# Shaping a nanobody against a DUF1857 protein

The target is a DUF1857 domain-containing protein from Betaproteobacteria. Its site combines a helical face with neighbouring strands and loops.

Target sequence: MKFEHLVEINDFLNPLVESLTRETLWKGLLRSVEDPREFLAALDEVKILDRRPHGMERELHYGHTVIRDHVRLVPLREIEIRTEPTPTIPAARRDLRIEEPAPGELFVRFTYEQFPQGHPPLTPEVAQALRNAWLQADRDLIAHIRLLATESPPH

Starting nanobody: QVQLQESGGGLVQAGGSLRLSCAASGQTRIIQMMGWFRQAPGKEREFVALIDLKTGDTYYADSVQGRFTISRDNAETTVYLQMNSLKPEDTAVYYCAAFINYFVFNWERAAYWGQGTQVTVSS

Modelled complex:
Amino acid sequence: MKFEHLVEINDFLNPLVESLTRETLWKGLLRSVEDPREFLAALDEVKILDRRPHGMERELHYGHTVIRDHVRLVPLREIEIRTEPTPTIPAARRDLRIEEPAPGELFVRFTYEQFPQGHPPLTPEVAQALRNAWLQADRDLIAHIRLLATESPPH
Amino acid sequence: QVQLQESGGGLVQAGGSLRLSCAASGQTRIIQMMGWFRQAPGKEREFVALIDLKTGDTYYADSVQGRFTISRDNAETTVYLQMNSLKPEDTAVYYCAAFINYFVFNWERAAYWGQGTQVTVSS
């Protein structure tokens, strides 16, 4: 299973949307990988097992389920996350790519790919529910980054 | 971790209605979706309905579309299945299922299952 979608970051035709720089957007995306509990209410614990200049190995704890993944970073451009399979969860890839077709016109392309290894296919309705949940999660991520990038609200 | 308890099953005449409930307890904050599956004797377990607890989006099998409605309690992790215009073909054990919220876009095929409640529709 593979799908992708594009989230618009800046809309210069809509003055109600505050613009982000590529650098601010990148810092938010990187923060979501390095400290994912801020963005994921269901995550109990994250452990960074191996940190390198352009990547890391993570262990994510969701209740009884532990997910291991490998993060590759291309600064200001791309985050790639490759998830190791478990007996119940197929191997997977998630990619976050910053696109800028014109100066200041920022988008993030989210790509999702699963590599089935004996896992049965999902029913169409469950698969659609999953895709909708990912789309909403990606929109929420961007909204959270935008919130963090603005000044704190009044007391 | 998460425990699911179904209730509301029983015997009903064709054309009648029945309401199932499923209450979740334990680490309920990790639940992304809850729903219902059913299994008739000699058949495989099949999808019935699903609700995304974050968005409220609902999904139905074609065989129940327009007759069954899935809903949730406002502040609790409890889901309901309102079953109207019941047919003998709806006779099955109905199972509540919960699906875990994974940021990495993967989830178990259903992380938690209830014990099931029998629904019998007589002609």

All structures and effects of edits are computed predictions, not measurements. Numbering is sequential along each chain rather than by antibody convention. Each mutant is built on the best design so far, the reference. Edited residues belong to the binder, and the partners they touch to the target.

## CDR3 and its surroundings

The first mutant changes threonine 55 to glutamate in CDR2 and tryptophan 107 to methionine in CDR3. Thr55 grazes target Gln136, while Trp107 rests on Leu122, Val126 and Leu130. The predicted verdict is essentially unchanged binding. Glu55 meets Gln136 but approaches the like-charged Asp140, and Met107 retains only Leu130. Gains and losses may cancel, and neither edit is kept.

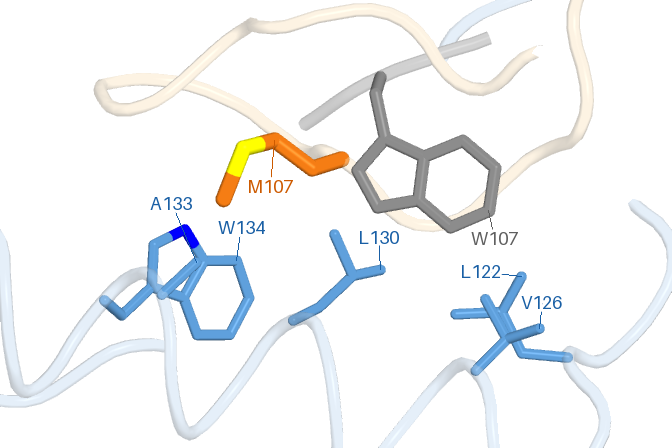
Tryptophan 107 (gray) to methionine (orange), with target Leu122, Val126 and Leu130 (blue). Here and below, any dashes link polar atoms that lie close in one sampled model; some don't hold up in repeat predictions, and the text doesn't count them.

Next come phenylalanine 103 to tyrosine and alanine 110 to threonine, both in CDR3. Phe103 lies against target Arg94; Ala110 has no steady partner. Introducing the pair is expected to raise binding, and it becomes the reference. Tyr103 only brushes Tyr62 and Asp69, and Thr110 grazes Thr88, which hardly explains the gain.

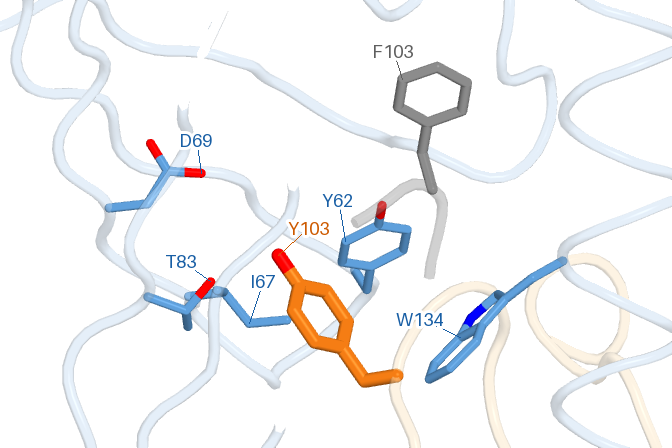
Phenylalanine 103 to tyrosine, with target Tyr62, Ile67 and Asp69.

Tyrosine 102 to tryptophan accompanies tyrosine 103 to phenylalanine. Both tyrosines skim target Tyr62, and Tyr102 also Leu40 and Trp134. This mutant is predicted to perform far worse than the reference. Trp102 contacts Tyr62, Thr65 and Ile89, and Phe103 returns to Arg94, so closer packing need not mean a better interface.

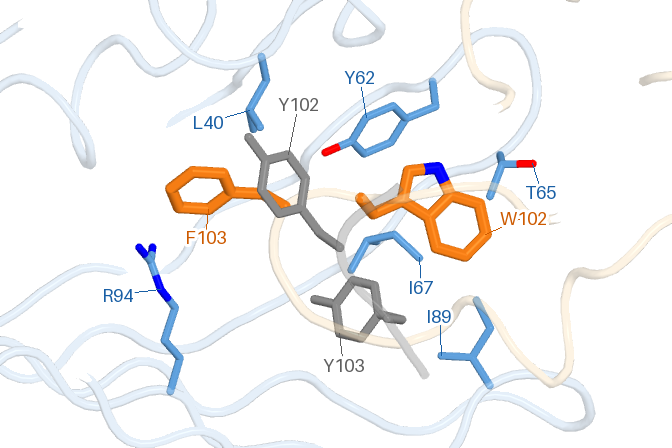
Tyrosine 102 to tryptophan and tyrosine 103 to phenylalanine, with target Tyr62, Ile89 and Arg94.

Isoleucine 100 to valine, at a CDR3 position without steady contact, joins tyrosine 103 to histidine, which replaces the lightly touching ring. Modelled with the target, this mutant seems no different as a binder, and the reference stays. His103 settles against Leu40, Leu60 and Ile67, suggesting that this pose accommodates a smaller ring.

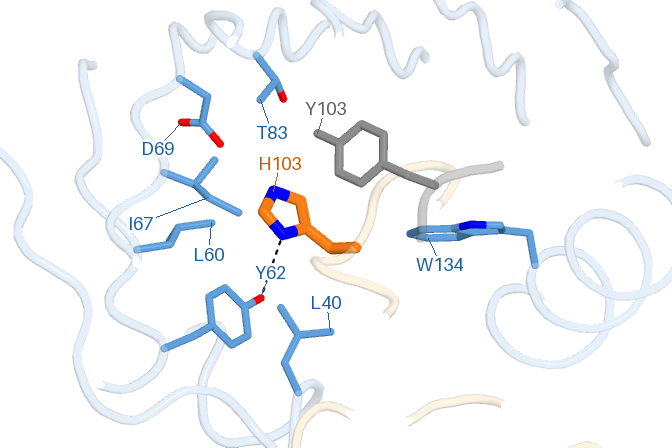
Tyrosine 103 to histidine, with target Leu40, Leu60 and Ile67.

Phenylalanine 99 to glutamine alters another CDR3 residue lacking a steady partner. Introducing it increases predicted affinity, and it is carried forward. Gln99 makes no lasting contact either, but the pose shifts: binder Ile100, Asn101 and Tyr103 now reach target Ala42, Tyr62 and Tyr112, respectively. The benefit is probably indirect, through how the loop sits.

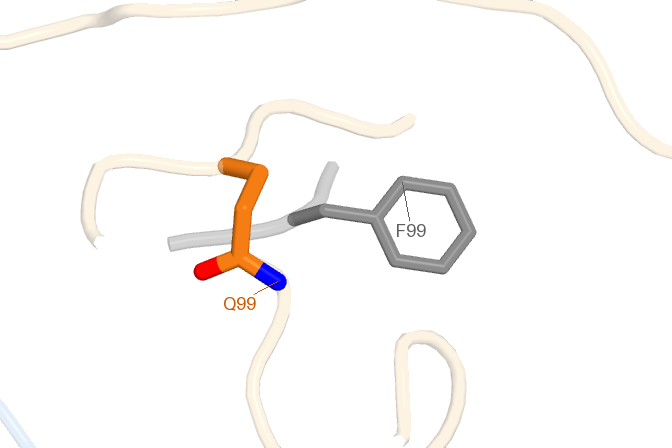
Phenylalanine 99 to glutamine, with no target residue near enough to draw.

## The helical face and flanking loops

Tyrosine 59 to serine removes a CDR2 side chain that covers target Gln128 and Ala129 and hydrogen bonds to Asn132. When it is introduced, predicted binding declines sharply. The binder can no longer be placed reliably. Serine keeps a hydroxyl but presumably lacks the reach and flat surface to engage the helix.

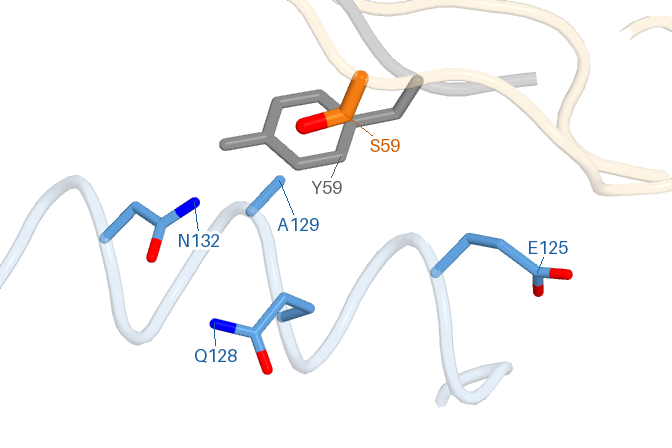
Tyrosine 59 to serine, with target Gln128, Ala129 and Asn132.

In CDR1, isoleucine 30 to alanine accompanies methionine 33 to tyrosine. Ile30 touches target Ala41 and Ala42, and Met33 touches Ala129 and Leu130. The computed verdict is greatly reduced binding. Ala30 retains Ala42, while Tyr33 contacts Ala133 and hydrogen bonds to the Ala129 backbone. A rigid ring may fit less well than flexible methionine, though neither edit is isolated.

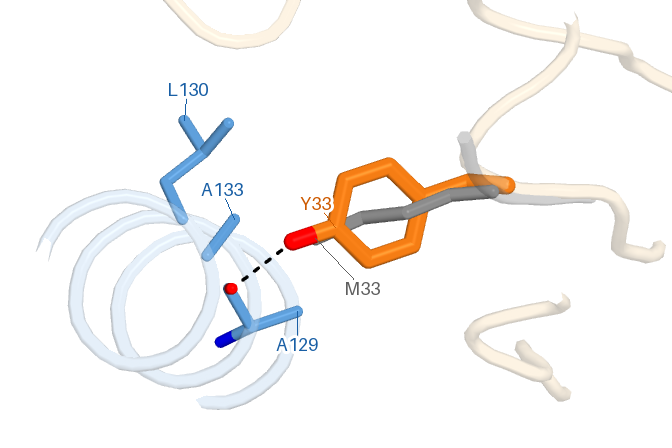
Methionine 33 to tyrosine, with target Ala129, Leu130 and Ala133.

Isoleucine 30 to tyrosine, beside the same alanines, comes with valine 104 to isoleucine, where CDR3 meets target Ile67 and Ile89. Introducing both is expected to lower binding. Tyr30 hydrogen bonds to Asp44 and Ile104 keeps valine's partners, but binder Ile100 leaves Ala42. Added bulk may disturb neighbouring packing.

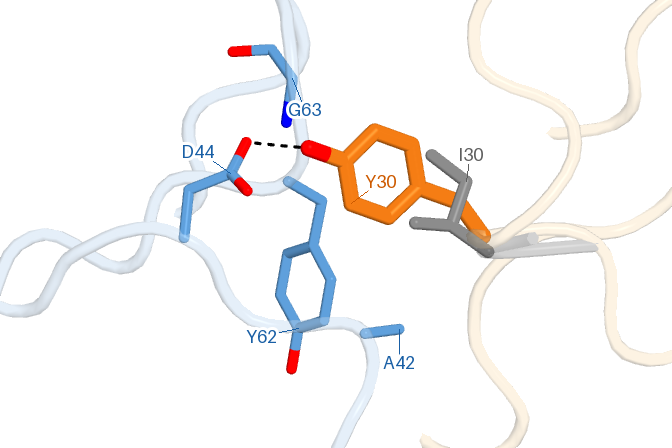
Isoleucine 30 to tyrosine, with target Ala42 and Asp44.

Asparagine 106 to tyrosine replaces a CDR3 residue hydrogen bonded to target His119 and the Thr88 backbone. The mutant is predicted to perform on par with the reference and is not kept. Tyr106 lies against Pro90, His119, Pro120 and Leu122 and bonds to the Pro120 backbone, apparently an even trade.

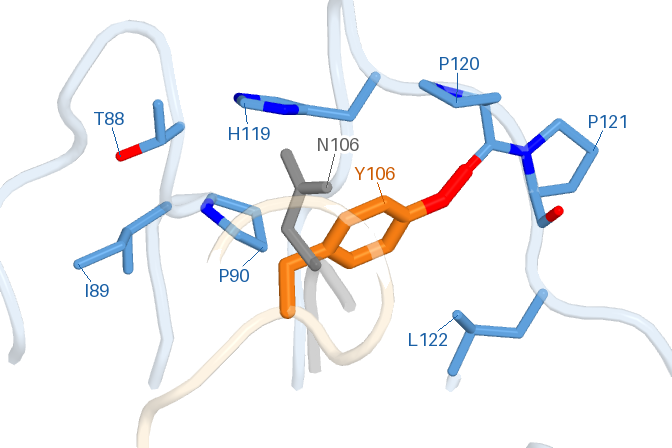
Asparagine 106 to tyrosine, with target Thr88, Pro90, His119 and Pro120.

Glutamine 32 to tyrosine in CDR1 is paired with tryptophan 107 to phenylalanine. Gln32 has no steady partner, and Trp107 now touches target Val126. The modelled mutant seems a stronger binder and becomes the reference. Tyr32 covers Ala133 and Phe107 keeps Val126. Binder Leu50 also reaches Val126, while Tyr103 gains Ala137 and a hydrogen bond to Asp138. Together the edits may seat the binder better along the helix.

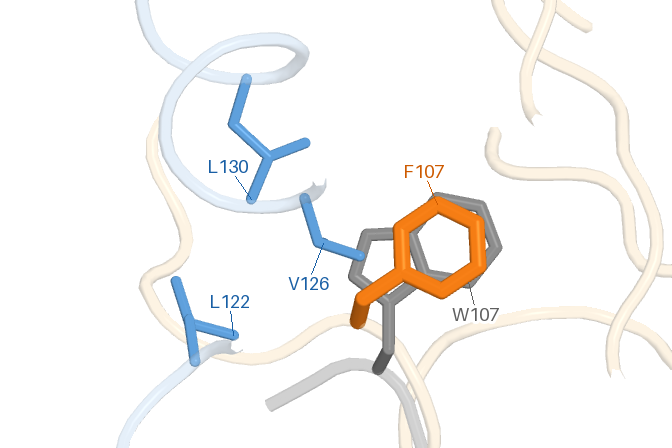
Tryptophan 107 to phenylalanine, with target Leu122, Val126 and Leu130.

## Where the strands meet the helix

Isoleucine 100 to phenylalanine comes with tyrosine 103 to isoleucine. Ile100 touches target Ala42; Tyr103 sits among Arg94, Tyr112, Trp134 and Ala137, hydrogen bonding to Arg94 and Asp138. Introducing these edits greatly decreases predicted affinity. Phe100 adds Tyr62, but Ile103 only grazes the target, and binder Phe105 loses Met1, Phe3 and Tyr112. A short, branched side chain probably fills this pocket poorly.

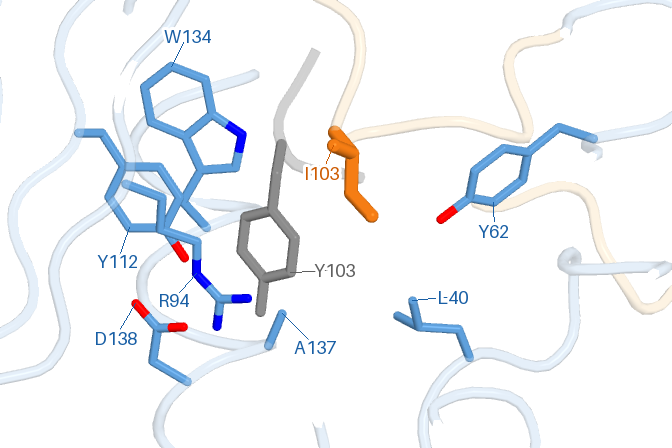
Tyrosine 103 to isoleucine, with target Arg94, Trp134 and Asp138.

Valine 104 to alanine accompanies phenylalanine 105 to proline. Val104 contacts target Ile67 and Ile89; Phe105 nestles among Met1, Phe3, Ala92, Tyr112, Glu113, Gln114 and Trp134. When both enter the reference, computed binding declines. Ala104 makes only glancing contact, and Pro105 lies on Ile89 and Pro90 with a backbone hydrogen bond to Gln114. Lost hydrophobic burial is a likely cause.

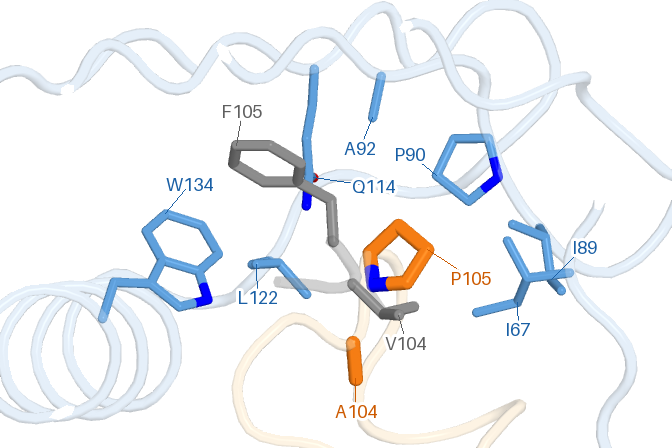
Valine 104 to alanine and phenylalanine 105 to proline, with target Ile67, Ile89 and Gln114.

Tyrosine 103 to phenylalanine, alone, removes the hydroxyl from the residue bonded to target Arg94 and Asp138. The predicted verdict is reduced binding. Phe103 stays in the pocket without those bonds, and binder Phe105 loses Phe3 and Tyr112. The hydroxyl may help position the loop.

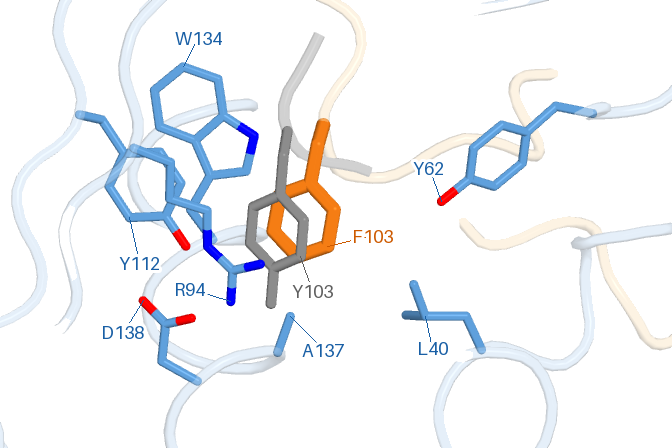
Tyrosine 103 to phenylalanine, with target Arg94, Tyr112 and Asp138.

In CDR2, leucine 50 to glutamate joins tyrosine 59 to aspartate. Leu50 touches target Val126, and Tyr59 spans Gln128, Ala129 and Asn132. Introducing both is expected to lower binding severely. No dependable pose emerges. Two carboxylates probably suit this partly nonpolar surface badly, especially near target Glu125.

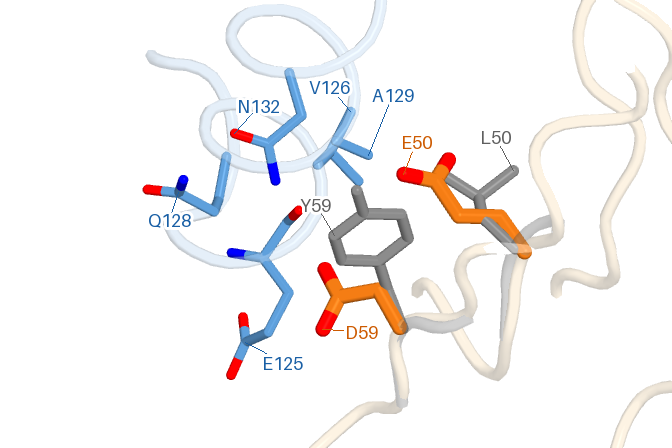
Leucine 50 to glutamate and tyrosine 59 to aspartate, with target Glu125, Val126 and Asn132.

Tyrosine 32 to leucine, over target Ala133, comes with tyrosine 103 to arginine, between Arg94 and Asp138. This mutant is predicted to perform worse than the reference. Leu32 keeps Ala133. Arg103 forms a salt bridge with Asp138 and a hydrogen bond to Tyr112, but repulsion from Arg94 may outweigh them.

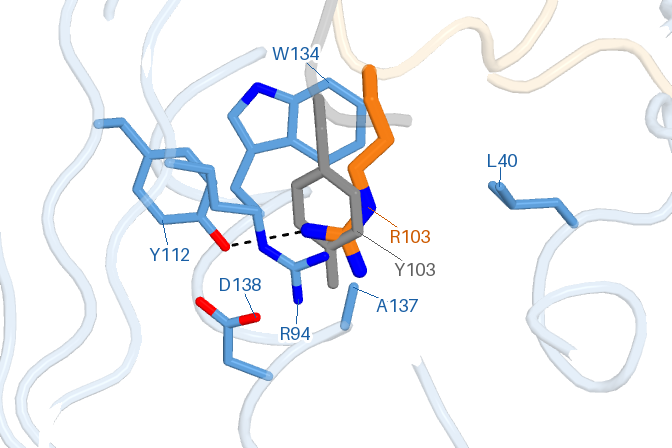
Tyrosine 103 to arginine, with target Arg94, Tyr112 and Asp138.

Leucine 50 to methionine, against target Val126, accompanies tyrosine 103 to glutamate, which puts the opposite charge in the pocket. The modelled mutant seems a far weaker binder. Met50 keeps Val126. Glu103 forms a salt bridge with Arg94 but abandons Tyr112, Trp134 and Ala137, and binder Phe105 loses some strand contacts. A pocket bearing both charges may prefer a neutral ring.

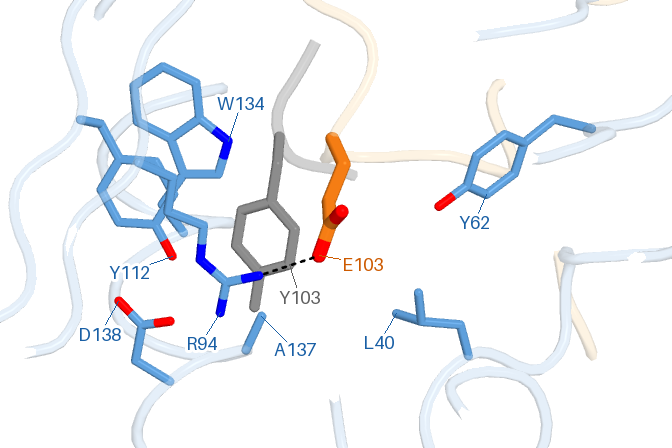
Tyrosine 103 to glutamate, with target Arg94, Trp134 and Asp138.

Methionine 33 to valine is paired with valine 104 to isoleucine. Met33 rests on target Ala129, and Val104 on Ile67 and Ile89. Introducing the pair sharply decreases computed affinity. Val33 has no steady contact, perhaps being too short, and Ile104 retains only Ile89. Either edit could be responsible.

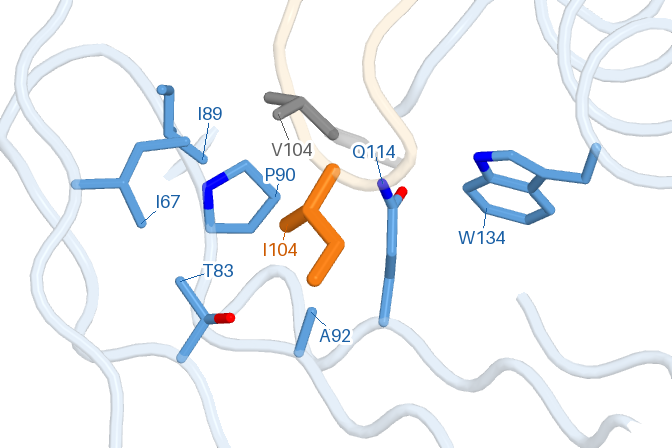
Valine 104 to isoleucine, with target Ile67 and Ile89.

Isoleucine 30 to alanine, beside target Ala41 and Ala42, is combined with tyrosine 103 to phenylalanine, beside Arg94 and Asp138. When both are introduced, predicted binding holds steady, and the reference stays. Ala30 keeps Ala42, Phe103 preserves the ring's packing, including Ala137, and binder Tyr102 gains Trp134. The contacts do not clearly explain why the pair fares better than Phe103 alone, but the hydroxyl appears dispensable in some settings.

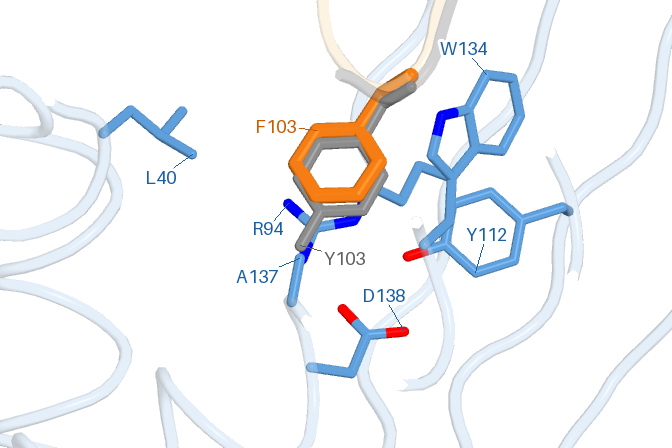
Tyrosine 103 to phenylalanine, with target Arg94, Trp134 and Ala137.

## The whole interface

The best design carries glutamine 32 to tyrosine, phenylalanine 99 to glutamine, phenylalanine 103 to tyrosine, tryptophan 107 to phenylalanine and alanine 110 to threonine. Its interface is confidently modelled, and its predicted binding is far better than the starting nanobody's.

Final sequence: QVQLQESGGGLVQAGGSLRLSCAASGQTRIIYMMGWFRQAPGKEREFVALIDLKTGDTYYADSVQGRFTISRDNAETTVYLQMNSLKPEDTAVYYCAAQINYYVFNFERTAYWGQGTQVTVSS

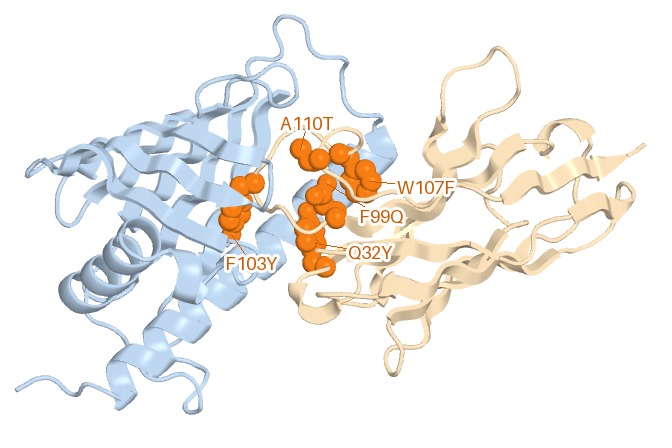
The final complex, with the target pale blue, the binder pale orange and the changed side chains as orange spheres.

The predictions favor a CDR3 that fills the space between the target's strands and helix. Binder position 103 prefers a neutral aromatic ring, with tyrosine able to bond to both target Arg94 and Asp138. Beside it, Val104 and Phe105 supply hydrophobic packing, while Gln99 seems to help indirectly. Positions 106 and 107 appear more tolerant.

Along the helix, the predictions favor binder Tyr59, flexible Met33, and uncharged packing residues such as Tyr32 and Leu50. They argue against shortening position 59. On the less direct evidence of paired edits, they also disfavor acids at 50 and 59, charged or aliphatic residues at 103, shrinking 104 and 105 together, and extra bulk at 30, 33, 102 or 104.